The target is a C-type lysozyme inhibitor domain-containing protein from Pseudomonas sp. PA15(2017).

Target sequence, possibly one domain of the protein: MPAAALVAACMIQVGCGSAPEERFELPGAGPTEIEKSTYQCEGGTTVAVTYANRGDTSVTLLTPPDEKEVLLVRVIAASGAKYVGDRYEWWTKGDSASYTKYADEEISLQCVETK

Starting binder, a 70-residue miniprotein: GKLSKEDKEYFKKYLYELFEEHADEFGLEDWKKYSYKDLKKKHKEFFEKYQNPKTLTRHEKLFLEYLEEP

Predicted structure:
Amino acid sequence: MPAAALVAACMIQVGCGSAPEERFELPGAGPTEIEKSTYQCEGGTTVAVTYANRGDTSVTLLTPPDEKEVLLVRVIAASGAKYVGDRYEWWTKGDSASYTKYADEEISLQCVETK
Amino acid sequence: GKLSKEDKEYFKKYLYELFEEHADEFGLEDWKKYSYKDLKKKHKEFFEKYQNPKTLTRHEKLFLEYLEEP
């Protein structure tokens, strides 16, 4: 008895092979300016931050300790640069910054730029 | 870039709005008692102390030009 059972390849032909990458471009005039920094925070943790400015648009990619990157958007502050998004706040003042995560209990860390 | 007259009027209004809404960040009680010159000088000191020149937005670069004018 031939036991070569051909598994019928019930392959659904998807109309797109590899999906084109979707791109989101910051609004604003001129080029996007990128600055990367690393901070040493309380408790011995390290936070990596990428700042991106395009004209009047300003955002940051923050990598919280042991978590994936989050995007934070610049908001008005009287001093320094304050970014918010999801449950995070990142507020720089000079080479110092405060990291805040809003959870059941608020987590706050003071950080200093190491670069 | 020298600021236009309209830009200067805008940034003066912006300066006062910052004090109106964010005065506690400057550590100024009773900020309304201060003159325009004093408030402008105070904000310039805060800007110089706390802003990172590498991450200034275009609006902030223009505001700094305004703060540096006599």
């Amino acid at each position: 008895m031939p036991a070569a059972a051909l598994v019928a390849a019930c392959m659904i032909q998807v109309g797109c092979g590899s999906a084109p990458e979707e791109r989101f471009e910051l609004p604003g005039a001129g080029p996007t300016e990128i600055e990367k920094s690393t901070y040493q925070c309380e408790g011995g943790t390290t936070v990596a931050v990428t700042y991106a400015n395009r004209g009047d648009t300003s955002v940051t990619l923050l990598t919280p300790p042991d978590e994936k990157e989050v995007l934070l958007v610049r908001v008005i502050a009287a001093s320094g640069a304050k970014y918010v998004g999801d449950r995070y706040e990142w507020w720089t003042k000079g080479d110092s910054a405060s990291y805040t995560k809003y959870a059941d209990e608020e987590i706050s860390l003071q950080c200093v730029e190491t670069k | 870039g020298k600021l236009s007259k309209e830009d200067k009027e805008y940034f003066k209004k912006y300066l006062y709005e910052l004090f109106e809404e964010h005065a506690d960040e400057f550590g100024l009680e009773d900020w309304k008692k201060y003159s325009y010159k004093d408030l402008k000088k105070k904000h310039k000191e805060f800007f110089e102390k706390y802003q990172n020149p590498k991450t200034l937005t275009r609006h902030e670069k223009l505001f700094l030009e305004y703060l540096e004018e006599p």

All the structures here are computed, and every effect on binding is a prediction drawn from them rather than a measurement.

## Positions 49, 50 and 60

What does Lys49Leu/Tyr50Asp/Glu60Tyr do to the starting binder? In helix 2, Lys49 grazes the target's Gly94, while Tyr50 rests against Ser79 and Lys93 and shares a backbone hydrogen bond with Gly94. Glu60, in helix 3, forms a salt bridge with the target's Arg74.

The design ranks worse, and its placement on the target is uncertain. Losing an aromatic surface and a charge pair could both matter, but their effects cannot be separated.

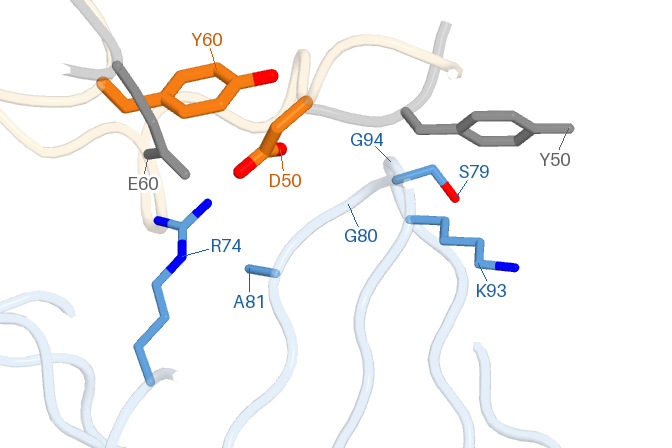
Tyr50Asp/Glu60Tyr near the target's Arg74, Ser79, Lys93 and Gly94, with old side chains in gray, new ones in orange and target residues in blue. The close-ups each come from a single predicted structure, whose polar contacts are dashed; the text counts only contacts that most of the models share.

## The charge at position 60

What if Glu60Gln turns the binder's salt-bridge partner for Arg74 into an uncharged amide?

The mutation is predicted to be neutral. Gln60 hydrogen-bonds to the same arginine, which suggests that a polar partner can suffice here. The starting binder remains the parent.

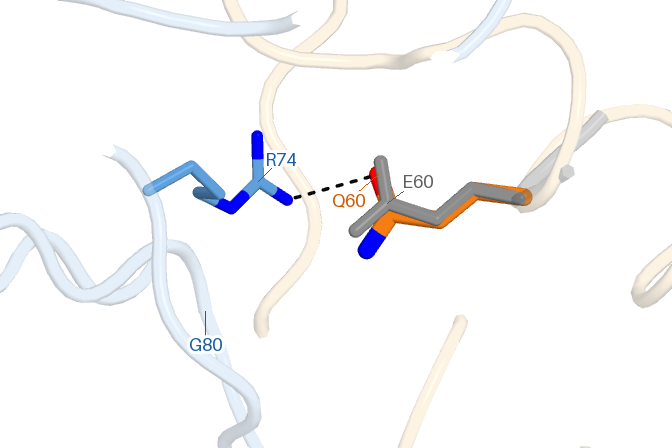
Glu60Gln with the target's Arg74 and Gly80.

## The approach to helix 3

How does Asn52Arg/Thr57Gln/Arg58Asn fare? In the binder's loop after helix 2, Asn52 brushes the target's Glu113, and Thr57 lightly touches Asn53, Gly55, Asp56, Ser58 and Arg74. Arg58 opens helix 3, lying against the target's Gly55 with a hydrogen bond between their backbones.

This combination underperforms in silico and yields no dependable model of the complex. Longer side chains may crowd the loop, though that is only a guess.

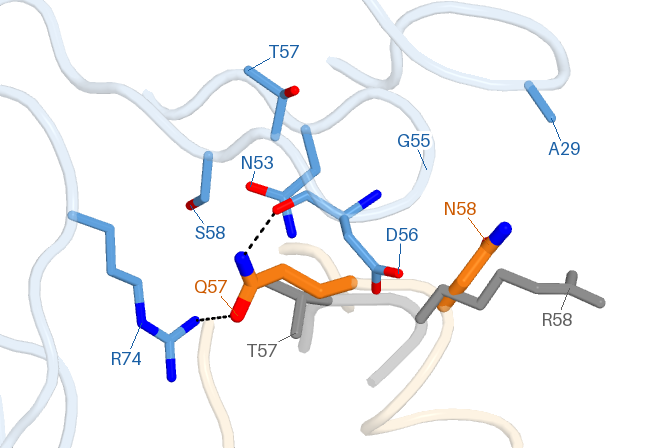
Thr57Gln/Arg58Asn beside the target's Asn53, Gly55, Asp56 and Arg74.

## Positions 46, 54 and 58

What follows from Phe46Leu/Lys54Glu/Arg58Ala? The binder's Phe46, in helix 2, leans on the target's Ser79, Lys54 in the loop lies along Glu35, and Arg58 covers Gly55.

The modelled interaction gets weaker, and the binder's position is unclear. Glu54 would put one negative charge beside another, and Ala58 would offer less surface. Either could contribute.

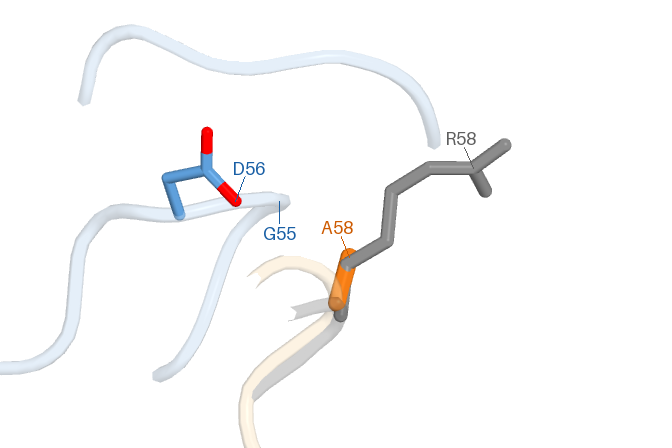
Arg58Ala next to the target's Gly55 and Asp56.

## Two rings and a leucine

Does Phe26His/Phe46Tyr/Leu56Asn make a difference? Phe26, in helix 1, contacts the target's Ala78, and Phe46 contacts Ser79. In the binder's loop, the backbone of Leu56 hydrogen-bonds to the target's Asn53.

The design ranks about level with the parent and is not kept. His26 only skims Ala78, while Tyr46 reaches both Ala78 and Ser79, so a loss and a gain may cancel. Asn56 retains the hydrogen bond, as a backbone contact often can.

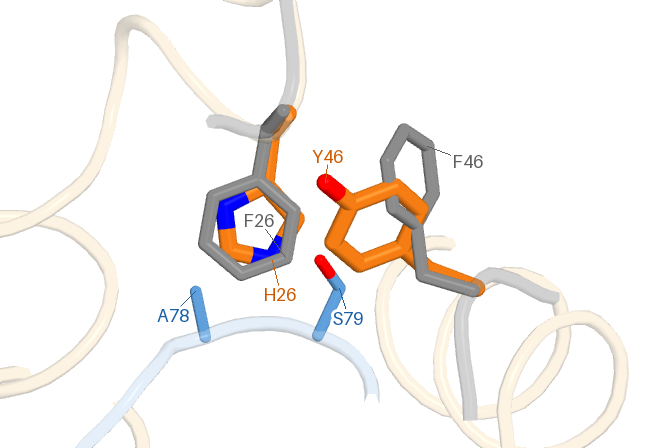
Phe46Tyr/Phe26His around the target's Ala78 and Ser79.

## Position 59

What does His59Lys do in helix 3, where the histidine's backbone hydrogen-bonds to the target's Asp56?

It is predicted to stabilize the complex, and this design becomes the parent. Lys59 makes the same backbone bond, so the contacts do not explain the gain. A more reliably positive side chain near the acidic Asp56 is one possible reason.

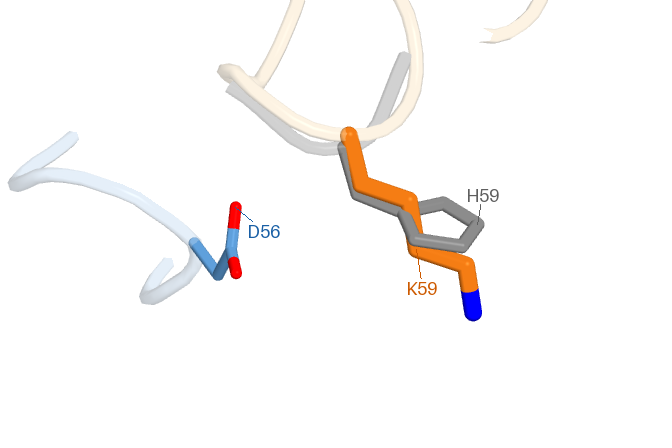
His59Lys beside the target's Asp56.

## Positions 26, 57 and 60

How does the new parent respond to Phe26Arg/Thr57Leu/Glu60Gln? Phe26 sits against the target's Ala78, Thr57 makes glancing contacts around Asn53 and Asp56, and Glu60 pairs with Arg74.

The design ranks far worse, with no trustworthy bound arrangement. Glu60Gln was neutral alone in the earlier parent, so suspicion falls more on a charge beside the nonpolar Ala78 or extra bulk at position 57.

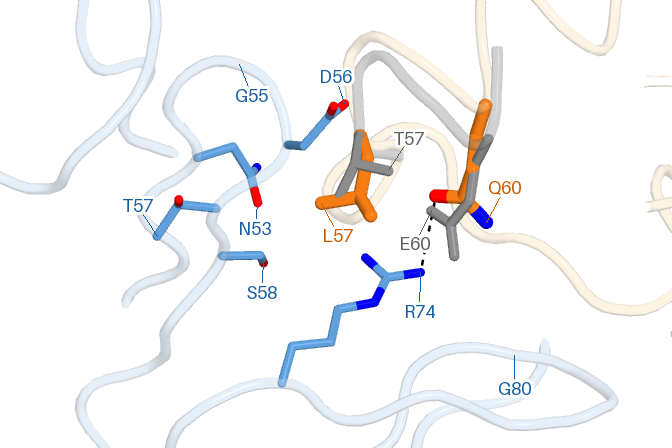
Thr57Leu/Glu60Gln with target residues including Asn53, Asp56 and Arg74.

## One mutation in each helix

What comes of Glu25Ala/Tyr50Phe/Arg58Glu? Glu25, in helix 1, lies against the target's Ala77, Ala78 and Trp91 and hydrogen-bonds to the Ala78 backbone. Tyr50 contacts Ser79, Lys93 and Gly94. In this parent, Arg58 both covers Gly55 and forms a salt bridge with Asp56.

The set is predicted to be strongly deleterious, and the binder cannot be placed reliably. Ala25 has no side chain able to hydrogen-bond, and Glu58 would probably repel Asp56. The cost of losing the tyrosine hydroxyl is unknown.

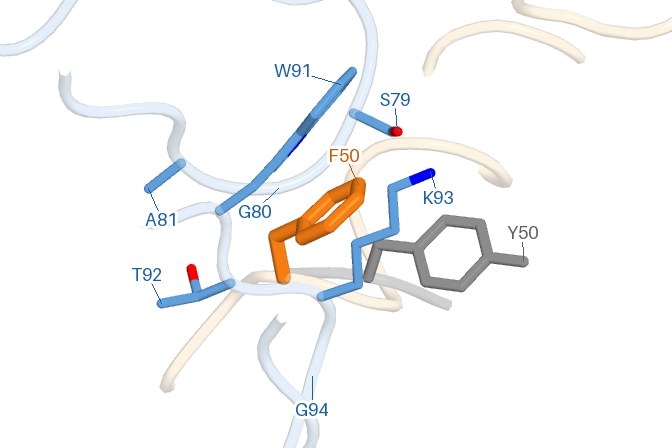
Tyr50Phe, laid onto the parent's pose, near the target's Ser79, Lys93 and Gly94.

## Helix 2 and the loop beyond

What happens with His43Gln/Phe46Leu/Gln51Phe? In helix 2, His43 just reaches the target's Ala78, and Phe46 rests on Ser79. Gln51, in the following loop, has only a faint contact with Gly94 in this parent.

This design outperforms the parent by a wide margin in silico, and all three mutations carry forward. Gln43 hydrogen-bonds to the Ala78 backbone, Leu46 touches both Ala78 and Ser79, and Phe51 still only grazes Gly94. The binder's Leu18 also meets Ala78, while its Asn52 loses a hydrogen bond to Glu113.

A closer fit around the target's Ala78 loop is the likely reason, though no single mutation can take the credit. Leu46 also appeared in a design that ranked worse, so its companions evidently matter.

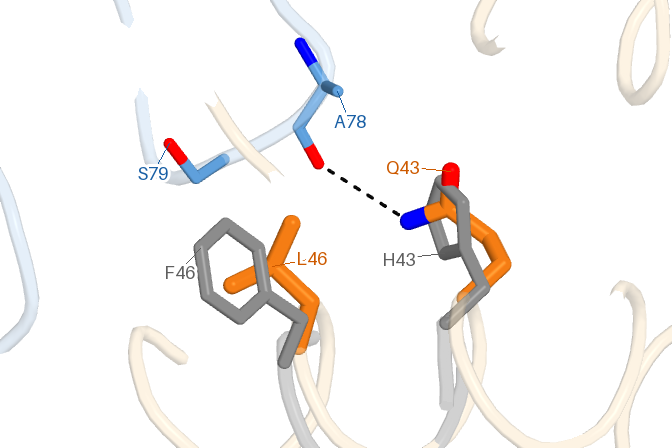
Phe46Leu/His43Gln around the target's Ala78 and Ser79.

## Positions 26, 38 and 70

Does Phe26Val/Asp38Glu/Pro70Gln shift the prediction? Phe26 touches the target's Ala78, whereas Asp38 in helix 2 and Pro70 at the binder's end have no lasting contact.

The modelled interaction is about as strong as before, and the parent stays. Val26 still reaches Ala78, and the other two remain off the interface. The binder's His22 gains contact with Ala78 as Leu18 loses it, and Glu25 loses its packing with Ala77 and Ala78. A ring seems optional at position 26.

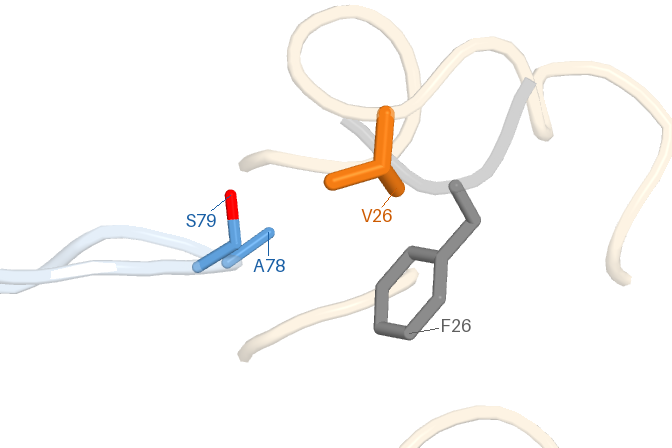
Phe26Val near the target's Ala78 and Ser79.

## Position 55

What is the effect of Thr55Ile? This binder loop residue nestles against the target's Tyr51 and Ala81, and its backbone hydrogen-bonds to Arg74.

The mutation is predicted to destabilize the complex greatly, leaving the binding geometry in doubt. Isoleucine keeps threonine's branching but is larger and lacks the hydroxyl. This parent's loop arrangement may not accommodate it.

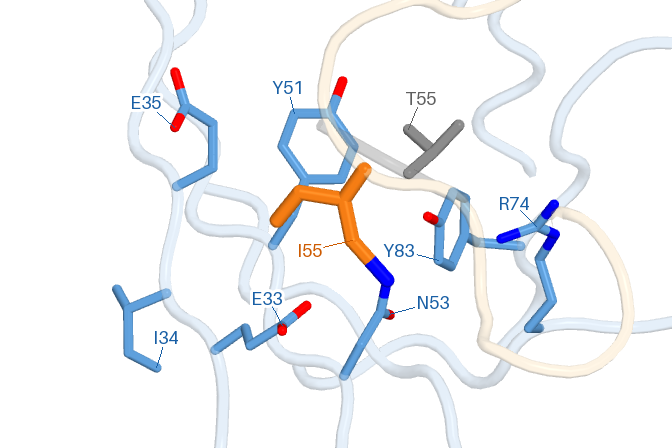
Thr55Ile among target residues including Glu35, Tyr51, Asn53 and Arg74.

## Positions 25, 50 and 55

How about Glu25Met/Tyr50Lys/Thr55Ser? Glu25 lies against the target's Ala77, Ala78 and Trp91, hydrogen-bonding to the backbones of Ala78 and Ser79 and to the Ser79 side chain. Tyr50 rests on Ser79 and Lys93, and Thr55 on Tyr51 and Ala81.

The design falls far behind in silico, with no convincing docked structure. Methionine is a poor substitute for a hydrogen-bonding carboxylate, Lys50 would face the positive Lys93, and serine has less packing surface. Any of these could be responsible.

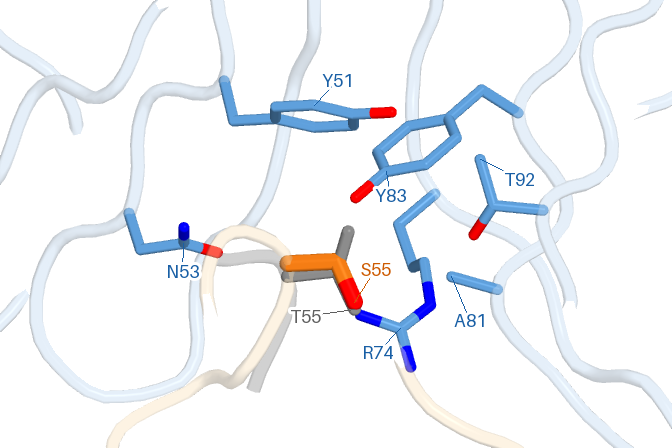
Thr55Ser near the target's Tyr51, Arg74 and Ala81.

## Position 24

Does Asp24Glu matter, when it adds just one methylene to a helix 1 residue with no persistent target contact?

It ranks far worse. Glu24 makes no lasting contact either, and the binder's Leu18 loses touch with the target's Ala78. Helix 1 may shift, but the contacts do not account for so large a drop.

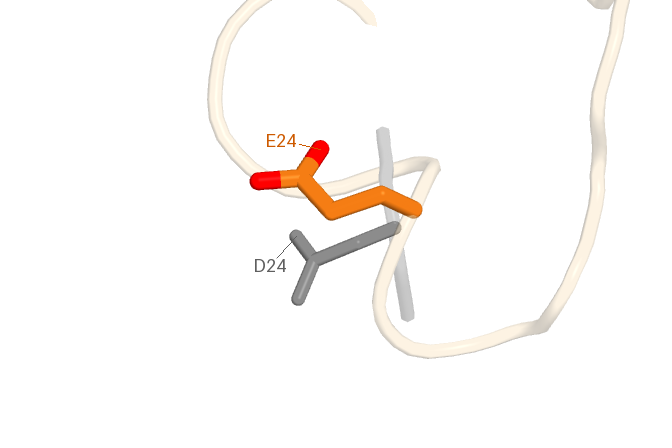
Asp24Glu, with no target residue close enough to draw.

## Positions 46, 52 and 60

What does Leu46Tyr/Asn52Thr/Glu60Pro bring? Leu46 contacts the target's Ala78 and Ser79, Asn52 hydrogen-bonds to the Gly94 backbone in this parent, and Glu60 pairs with Arg74.

The modelled interaction gets much weaker, and no clear binding mode emerges. Proline cannot pair with arginine and may disturb helix 3. Tyr46 was tolerated in an earlier combination, but its part here is unresolved, as is that of Thr52.

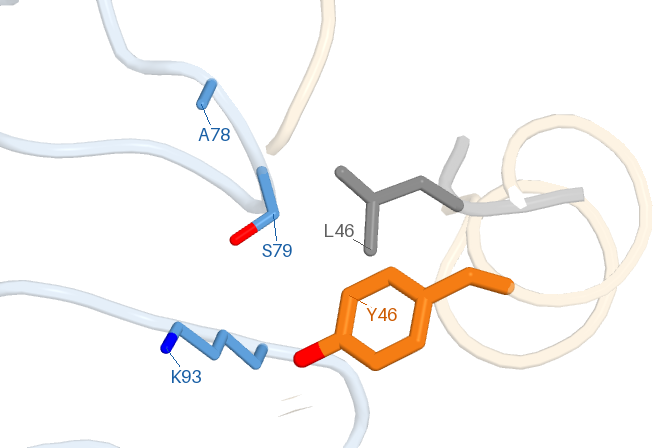
Leu46Tyr beside the target's Ala78, Ser79 and Lys93.

## Positions 44, 55 and 60

How does Lys44Leu/Thr55Ile/Glu60Asp turn out? Lys44, in helix 2, has no regular target contact. Thr55 touches the target's Tyr51 and Ala81 and bonds to Arg74 through its backbone, while Glu60 forms its salt bridge with that arginine.

The combination is predicted to be beneficial and becomes the parent. Leu44 stays off the interface, Asp60 keeps the salt bridge, and Ile55 lies against Glu35 and Tyr51, its backbone now bonding to Asn53. The binder's Tyr14 gains contact with Ile76, and Phe51 with Ala78 and Ser79. Its Asn52 gives up the hydrogen bond to Gly94, and Lys54 those to Lys36 and Ser37.

Thr55Ile alone ranked far worse in the same parent, so its effect depends on Leu44, Asp60 or both. Perhaps the shorter acid lets the loop settle differently and make room for isoleucine.

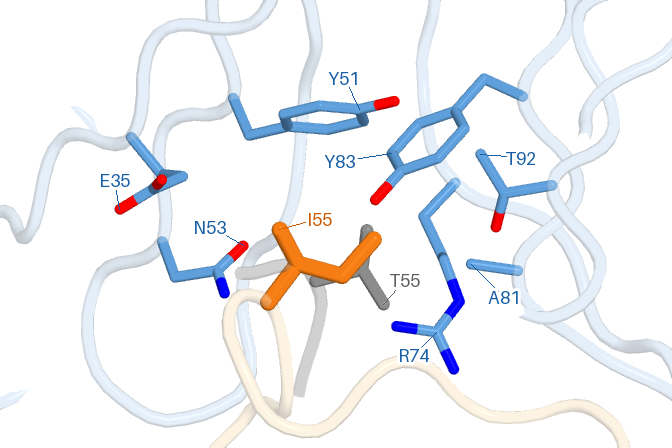
Thr55Ile with target residues including Glu35, Tyr51, Asn53 and Arg74.

## Position 22

What does His22Phe do in helix 1, where the histidine leans on the target's Ile76?

The design underperforms in silico. Phe22 spreads across Ile76, Ala77 and Ala78, and the binder's Leu18 moves from Ala78 to Ile76. Meanwhile, Glu25 loses its contact with Ala77 and its hydrogen bond to the Ala78 backbone. The larger ring seems to gain surface at the expense of a useful polar anchor.

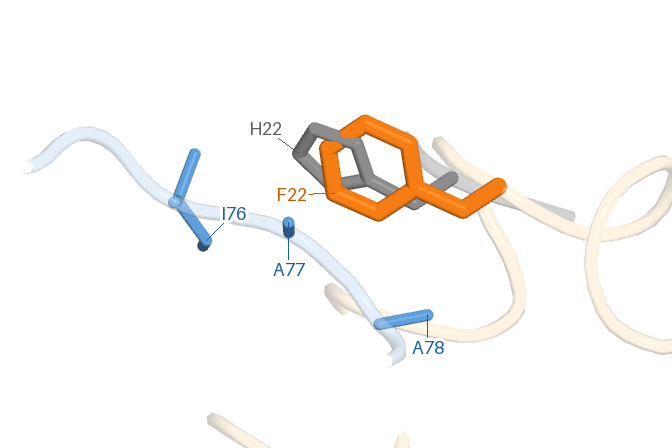
His22Phe beside the target's Ile76, Ala77 and Ala78.

## Positions 25, 43 and 57

Where does Glu25Arg/Gln43Thr/Thr57Ser land? Glu25 hydrogen-bonds to the target's Ala78 and Ser79 and touches Ala77 and Trp91. Gln43 also bonds to the Ala78 backbone, while Thr57 brushes the region around Asn53 and Asp56.

It ranks far below the parent, and the modelled placement is unreliable. Arginine cannot accept hydrogen bonds as glutamate does, and threonine may be too short to replace Gln43, so the hold on the Ala78 loop probably suffers.

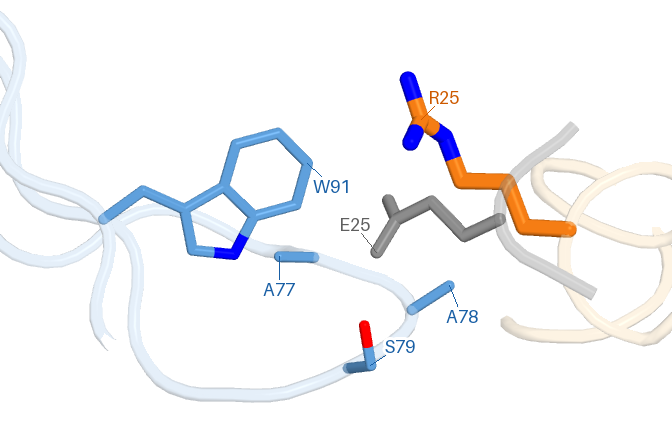
Glu25Arg near the target's Ala77, Ala78, Ser79 and Trp91.

## Position 5

Does the charge reversal Lys5Glu matter early in helix 1, where the binder has no sustained contact with the target?

It is predicted to be neutral and is not kept. Glu5 also stays clear of the target, which probably explains the indifference.

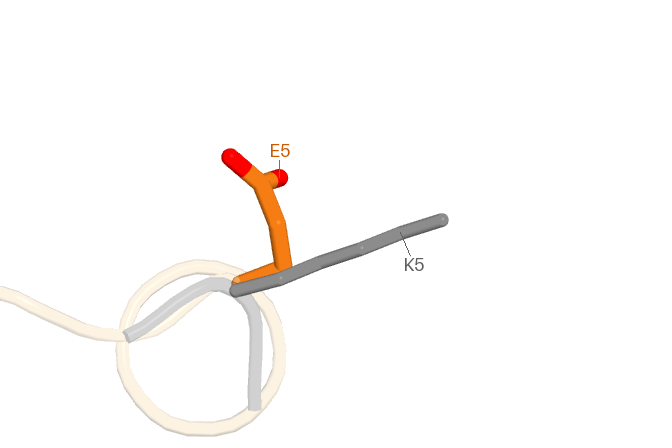
Lys5Glu, with no target residue within drawing distance.

## What this target wants

The best design carries His43Gln/Lys44Leu/Phe46Leu/Gln51Phe/Thr55Ile/His59Lys/Glu60Asp. It ranks far better than the starting binder, and its interface is predicted with confidence.

Final binder: GKLSKEDKEYFKKYLYELFEEHADEFGLEDWKKYSYKDLKKKQLELFEKYFNPKILTRKDKLFLEYLEEP

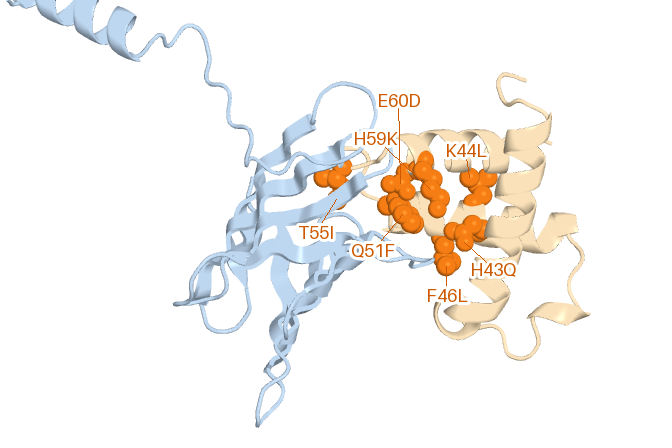
The final complex, with the target in pale blue, the binder in pale orange and side chains that differ from the start as orange spheres.

The predictions favor a binder that surrounds the target's loop from Ile76 to Gly80. Its Tyr14 and His22 meet Ile76, while Leu18, Phe26, Leu46 and Phe51 supply nonpolar surface around Ala78, and Tyr50 spans Ser79 and Lys93. Glu25 and Gln43 provide side chains that hydrogen-bond to the loop's backbone. Position 26 appears tolerant of histidine or valine.

Along the target's neighboring strands and loop, the models favor matching charges: the binder's Lys54 with Glu35 and Glu113, Arg58 with Asp56, and an acid at position 60 with Arg74, although glutamine was neutral there in the starting binder. Lysine is preferred to histidine at position 59. Isoleucine at 55 suits the target's Tyr51, but was favored only alongside Leu44 and Asp60.

The predictions argue against phenylalanine at binder position 22 and, for unclear reasons, glutamate at 24. Every design that replaced Glu25, Tyr50, Lys54, Thr57 or Arg58 also ranked worse. Those mutations always came in groups, so keeping these residues is a sensible precaution, though the need for each is unproven.